# Side chains at the interface of a nanobody and a bacterial toxin

The starting design was a nanobody (VHH) of 123 residues, modelled with its CDR2 and CDR3 loops lying against a bacterial toxin.

Target sequence: MNAYDLIPEAEADLRSILRYTIEQWGVEQAQRYADLLEAGFHKIATKKAASRTFSEVYPQIRVTKCEHHYIFYLPQQPTFSRPLILAVLHERMDLVSRLKSRLE

Starting binder sequence: EVQLVESGGGLVQPGRSLTLSCAASGFTVSDANLGWYRQAPGKQRELVAAILAKFTNYADSVKGRFTISRDNAKNSIYLQMNSLRPEDTALYYCAKVELVDGDGDDGEETIYWGQGTQVTVSS

Backbone model:
């Protein structure tokens, strides 16, 4: 049982990140990067992530940086017993636009 | 001032349906973290269903039977309860969860409660 959940779009984000990393730097680098991302998710699940509110429009959404990606999530709270990962987006992307399409 | 007023409770036979309503004032429901909780006699208050943006969460005991929904025009949320069972007997509360903004996930939260509406499922 995972300490957190990912929505399908966030699972797709991870697959794309790892596929790209394999293509650019090989399987060993991709495995190391996957471990770093998992450590980021673990910090979220244990409430140790350094995070900020994403937007005043969506004050319940937190964002934290892990390596070259931002992780967007709903933290554990009375109404959601495990953190829900909404997106894992590269720091150079248009974060606002990409995330809004998943919330609307 | 945040206010939550529940209605729609009553006495029903097992297997029947009931719809609870929660009228909100002092805030807009469209972006709010809202939910239904229930408390049976001698038990702890427990989450039944929650809604935040397009995301919903349900207690395992009610999945497939209960549906939370939101009507932004009426500034209200609802709980559709189908296939009711005696163990669903409880005082049902509407709730708003508000998180305090901070630099980490250890921020504070405030929960606003309605007065509750009684649901009794009995033969």
């Amino acid at each position: 049982m995972n300490a957190y959940d990912l929505i399908p779009e966030a699972e797709a984000d991870l697959r794309s990140i790892l596929r790209y990393t394999i293509e650019q730097w090989g399987v060993e680098q991709a495995q190391r990067y996957a471990d770093l991302l998992e450590a980021g998710f673990h910090k979220i699940a244990t409430k140790k992530a350094a995070s900020r509110t994403f937007s005043e429009v969506y004050p319940q959404i937190r964002v934290t940086k892990c390596e070259h990606h931002y992780i967007f999530y709903l933290p554990q709270q009375p109404t959601f017993s495990r953190p829900l990962i909404l997106a894992v987006l590269h720091e150079r992307m248009d974060l606002v636009s990409r995330l809004k399409s998943r919330l609307e | 001032e945040v206010q939550l007023v529940e209605s729609g409770g009553g006495l029903v036979q097992p297997g029947r349906s009931l719809t609870l309503s929660c009228a909100a004032s002092g805030f807009t429901v469209s972006d709010a973290n809202l939910g239904w909780y229930r408390q049976a006699p001698g038990k702890q208050r427990e989450l039944v269903a929650a809604i935040l943006a397009k995301f919903t969460n349900y207690a395992d005991s009610v999945k497939g039977r209960f549906t939370i929904s939101r009507d932004n025009a009426k500034n209200s949320i609802y709980l559709q309860m189908n296939s009711l069972r005696p163990e669903d007997t409880a005082l049902y509360y509407c709730a708003k969860v508000e998180l305090v903004d901070g630099d980490g996930d250890d921020g504070e939260e405030t929960i606003y409660w309605g007065q509750g509406t009684q649901v009794t499922v009995s033969s």

Residues are numbered sequentially along each chain, not by an antibody scheme. All structures and binding changes were computed by a predictive model, and none was measured.

In the binder's CDR2, L52 and F55 covered a hydrophobic patch formed by target L74, F80, L84, L86 and L103. Binder N33, A50, N57 and I111 gathered around the target loop from Q77 to F80. The acidic CDR3 reached a more polar surface, where binder D101 and D105 formed salt bridges with target R62.

## CDR2 and the other binding loops

Bearing the T56W change, the binder was predicted to bind less strongly than the starting design. This CDR2 threonine had only grazed target F80, and the mutant could not be placed reliably on the toxin. A bulky indole may fit poorly between the contact residues F55 and N57 of the binder, but the contacts did not establish a cause. T56 stayed.

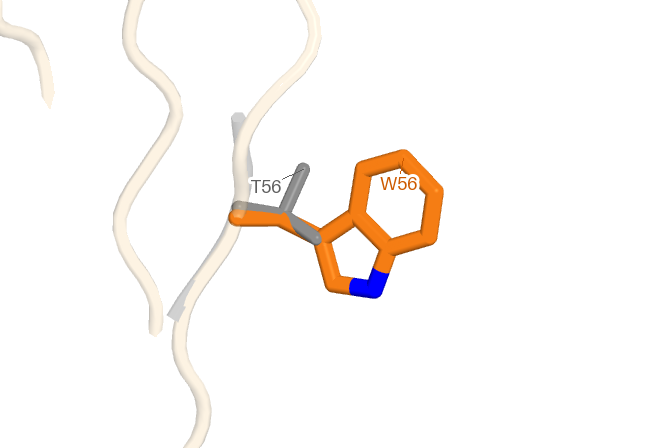
Binder change T56W, with the old side chain in gray and the new in orange; target residues, blue in the close-ups, are too distant to appear here. These views use one predicted model apiece and draw its polar contacts as dashes; the description keeps to bonds found in a majority of the models.

After G102D, the binder showed parity in predicted affinity with the best design so far. Binder residue 102 hydrogen-bonded to target R62 through its backbone, which aspartate could do as well as glycine. Nearby, binder D106 gained bonds to target S51 and R62 while binder D105 released target K47 and S51, apparently an even trade. The change was not kept.

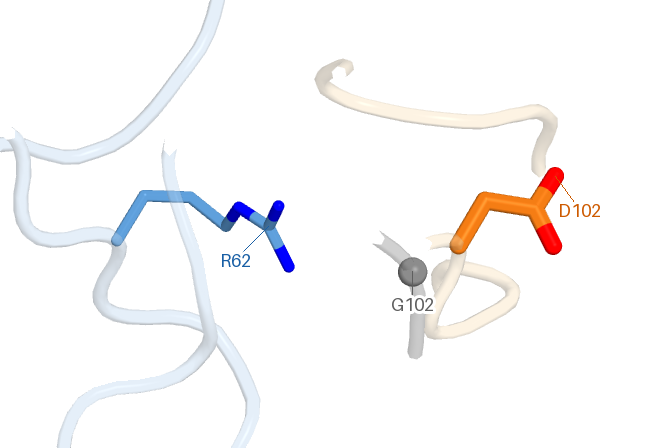
Binder change G102D beside target R62.

The mutant combining N33A and E109Y matched the best design so far in computed affinity. Alanine still touched target Q60 but lacked the asparagine's hydrogen bonds to target Q77 and T79. Tyrosine rested on target P78, as glutamate had. The lost bonds therefore seemed dispensable, at least in this pairing, and neither change was adopted.

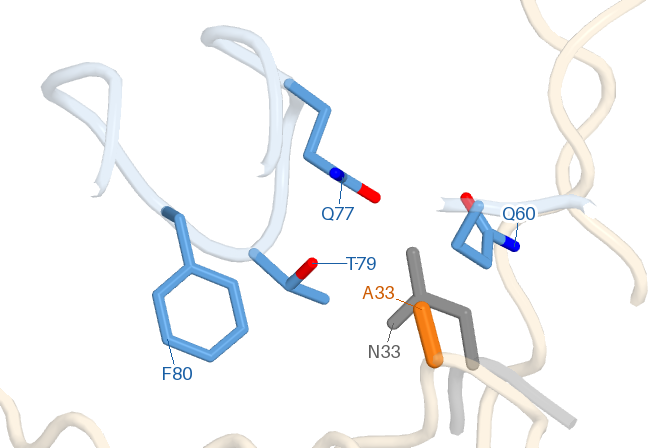
Binder change N33A with target Q60, Q77, T79 and F80.

Together, V97L and G102E seemed to diminish predicted affinity greatly. Binder V97 had leaned on target P78 while its backbone bonded to target Q60, and binder G102 had bonded to target R62. No dependable complex emerged, and both changes were dropped. The earlier tolerance of aspartate at binder position 102 cast suspicion on the larger leucine, although the pair could not be separated.

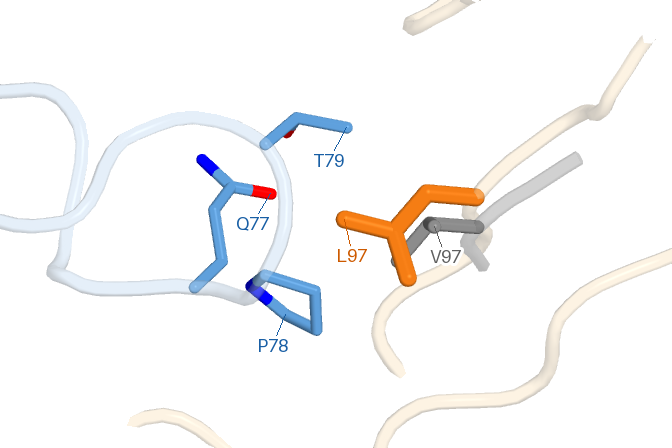
Binder change V97L with target Q77, P78 and T79.

Modelling placed the F55M and N57V mutant far below the best design so far. The ring of binder F55 had spanned the hydrophobic patch, and binder N57 had hydrogen-bonded to the backbone of target T79. Methionine lacks a broad aromatic face and valine has no side-chain amide, so either loss might explain why the mutant found no clear binding position. It was discarded.

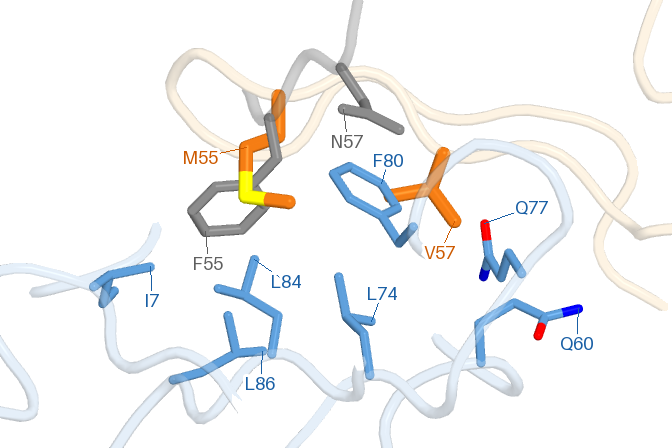
Binder changes F55M and N57V with target I7, Q60, L74, Q77, F80, L84 and L86.

## The acidic CDR3 and its surroundings

With A50H and D105Y, the binder was expected to bind much less strongly. Binder A50 had sat against target T79. Binder D105 had paired with target R62 and hydrogen-bonded to target S51 and Y73, a setting well suited to a carboxylate. The mutant's placement was uncertain, leaving crowding by histidine and loss of the charge as possible causes. Neither change was retained.

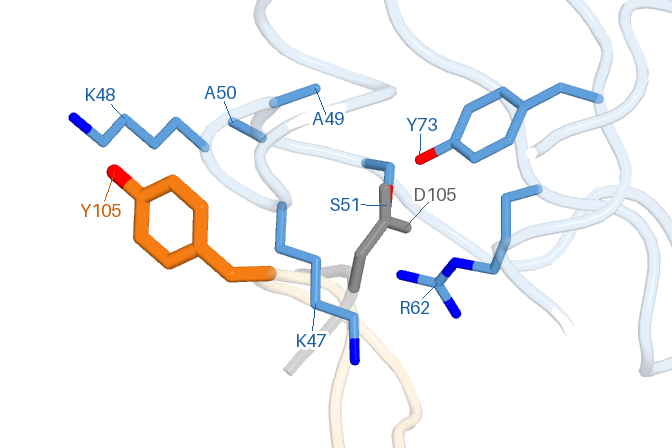
Binder change D105Y with target K47, S51, R62, Y73 and their neighbours.

D101L brought a predicted loss of affinity relative to the best design so far. The aspartate had formed a hydrogen bond with target T53 and a salt bridge with target R62. A leucine side chain can make neither, which may be why the model could not settle on a complex. Binder D101 remained.

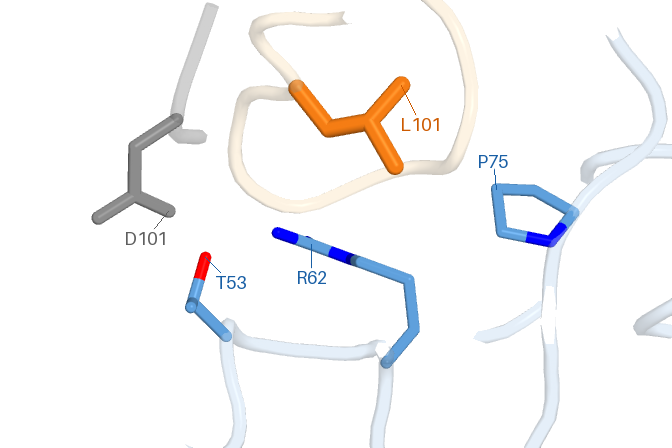
Binder change D101L with target T53, R62 and P75.

For the D103Q mutant, computed affinity was about equal to that of the best design so far. Binder D103 had shared a backbone-to-backbone hydrogen bond with target S51, whereas glutamine made no lasting contact. Binder F55 also parted from target L103. Neither contact appeared essential, but the change offered no advantage and was left out.

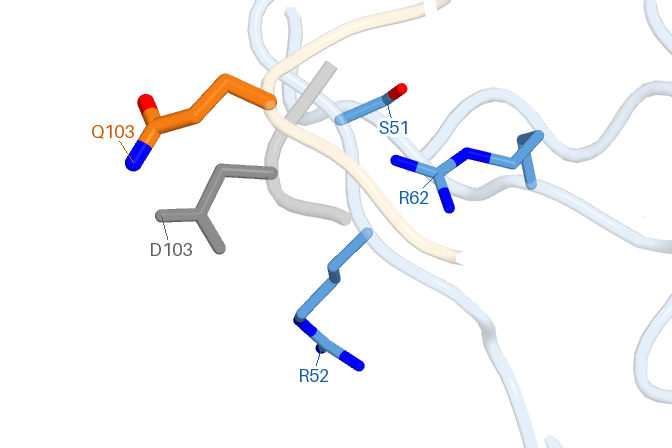
Binder change D103Q with target S51, R52 and R62.

E98T appeared to weaken the modelled binding. Binder E98 had only brushed target Q60, and the mutant gave no trustworthy arrangement, so direct contacts did not explain the loss. The glutamate, which may help to shape CDR3, was kept.

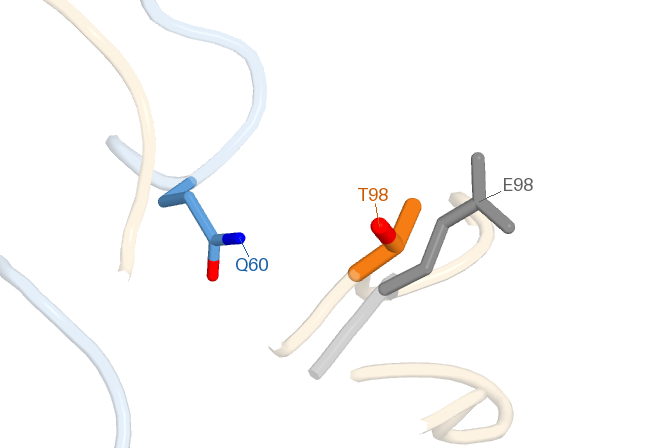
Binder change E98T beside target Q60.

The prediction for N33S with L99Q fell below the best design so far. Binder N33 had hydrogen-bonded to target Q77 and T79, and binder L99 had lain against that same Q77. Serine has a shorter reach than asparagine and glutamine is more polar than leucine, but without a reliable mutant structure neither difference could be blamed. The pair was set aside.

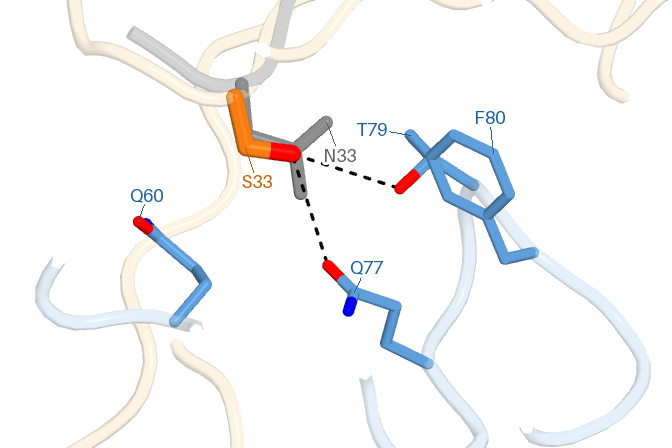
Binder change N33S with target Q60, Q77, T79 and F80.

## The surface around target Q60

Carrying A53L and L99P, the binder was predicted to bind much more strongly. Binder A53 had made no consistent contact, whereas leucine reached target Y58, I61 and L103. Proline shifted the contact at binder position 99 from target Q77 to target P59 and Q60, and binder E109 gained a salt bridge with target K47. Leucine plausibly buried more nonpolar surface, and proline may have stiffened CDR3, though their shares were unknown. This mutant became the best design so far.

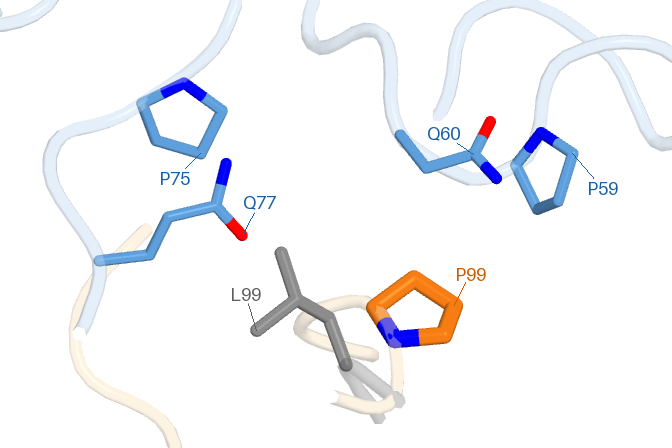
Binder change L99P with target P59, Q60, P75 and Q77.

After L52W, the binder showed a further gain in computed affinity. Tryptophan preserved the leucine's contacts with target Q60, L74 and F80 and extended to target I61 and L86. Fuller coverage of the patch may have outweighed the accompanying losses, which were the contact of binder F55 with target L74 and CDR3 backbone bonds to target S51 and R62. The change was carried forward.

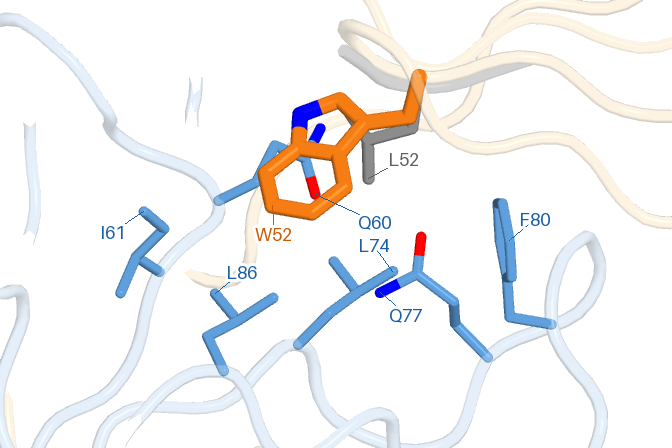
Binder change L52W with target Q60, I61, L74, Q77, F80 and L86.

The mutant with P99R and G102D roughly matched the best design so far in predicted affinity. Arginine lay against target Q60 and P75 but brought its positive charge near target K47, and aspartate lost the glycine's backbone bond to target R62. Binder D101 regained bonds to target T53 and R62, perhaps in compensation. Binder P99 and G102 stayed.

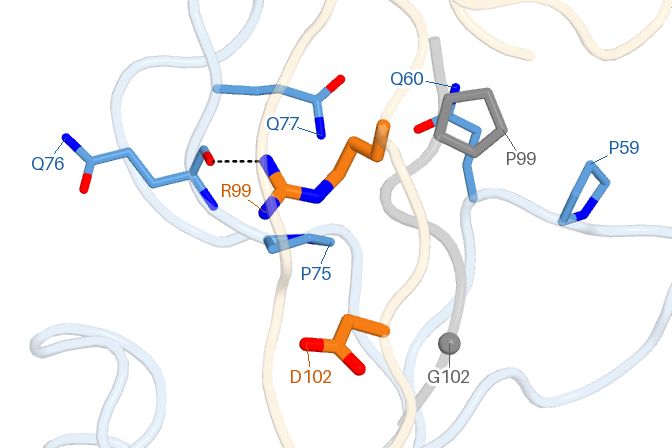
Binder changes P99R and G102D with target P59, Q60, P75, Q76 and Q77.

W52A with G104D seemed to leave modelled affinity intact. Of the tryptophan's partners, alanine retained only target F80, and aspartate gave up a backbone bond that the glycine had made with target S51. Meanwhile, binder S30 and D31 gained backbone hydrogen bonds to target Q60. CDR1 may thus have made up for the missing ring, suggesting that bulk at binder position 52 was only one way to hold this surface. The pair was not taken forward.

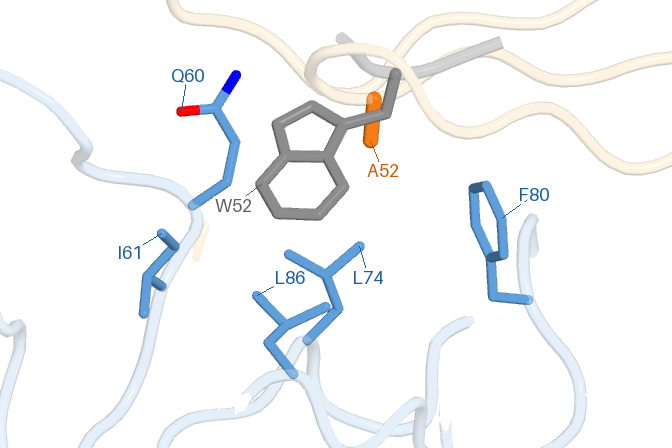
Binder change W52A with target Q60, I61, L74, F80 and L86.

The calculation put A50L with V100G far below the best design so far. Binder A50 had fitted against target T79 and F80, while binder V100 had scarcely met target R62. The mutant had no well-defined position on the toxin and was rejected. Leucine may have crowded the target loop, as suspected for histidine, or glycine may have made CDR3 too flexible.

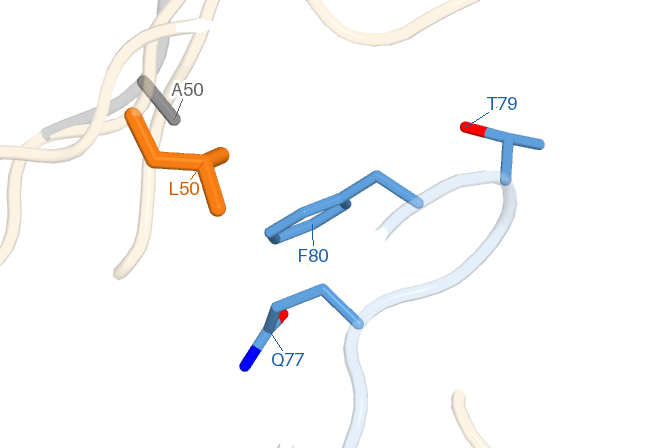
Binder change A50L with target Q77, T79 and F80.

Bearing D31A, the binder was predicted to bind more strongly than the best design so far. The aspartate had skimmed target V57, and alanine made only glancing contact with target V57, Y58 and Q60, so local packing explained little. Removing a charge beside nonpolar groups may have eased the cost of shedding water. Farther away, binder D103 and D105 recovered bonds to target S51, and the latter regained its salt bridge with target R62. The change was kept.

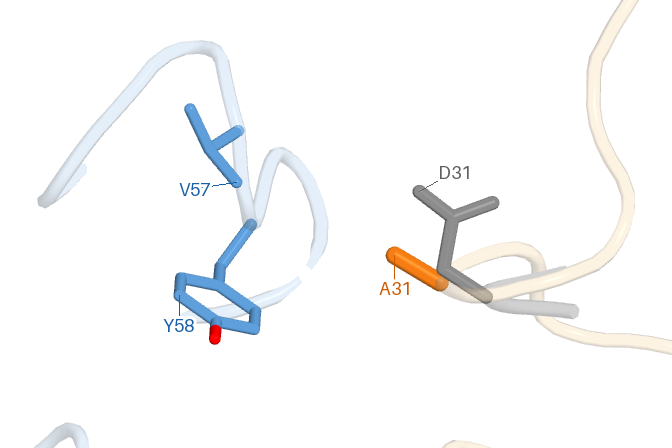
Binder change D31A with target V57 and Y58.

## The interface as a whole

The best design overall carried D31A, L52W, A53L and L99P. Its predicted binding was far better than that of the starting design, and its interface was modelled with confidence.

Final binder sequence: EVQLVESGGGLVQPGRSLTLSCAASGFTVSAANLGWYRQAPGKQRELVAAIWLKFTNYADSVKGRFTISRDNAKNSIYLQMNSLRPEDTALYYCAKVEPVDGDGDDGEETIYWGQGTQVTVSS

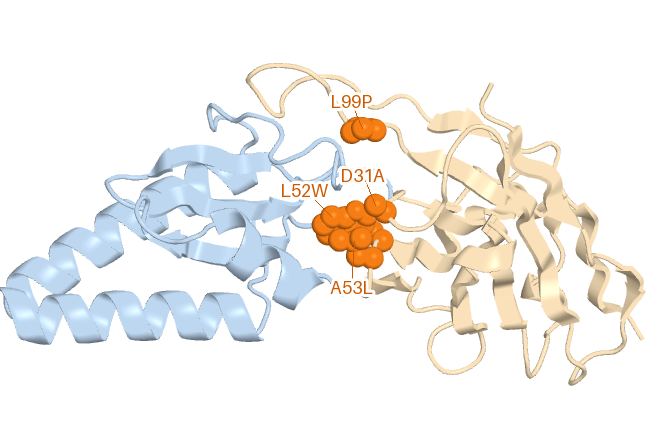
The final complex, with the target in pale blue, the binder in pale orange and the side chains that differ from the start as orange spheres.

The predictions favored a hydrophobic CDR2, with binder W52, L53 and F55 covering the surface around target Y58, L74, F80, L86 and L103. Tryptophan outperformed leucine at binder position 52, although alanine was tolerated there alongside G104D. Against target T79 and F80, the favored binder kept a small A50 and a hydrogen-bonding N57. Near target residues 57 to 60, it had a small, uncharged A31 and a compact P99, the latter introduced together with L53.

In CDR3, the predictions favored keeping binder E98 and D101 acidic, and the best design retained D105 facing target S51, R62 and Y73. Binder positions 102 and 103 accepted the polar replacements tried. The single changes to avoid were T56W, E98T and D101L. The largest predicted losses came from pairs that enlarged binder A50 or V97, or replaced F55 and N57 together, so those positions call for caution even though no one change could be held responsible.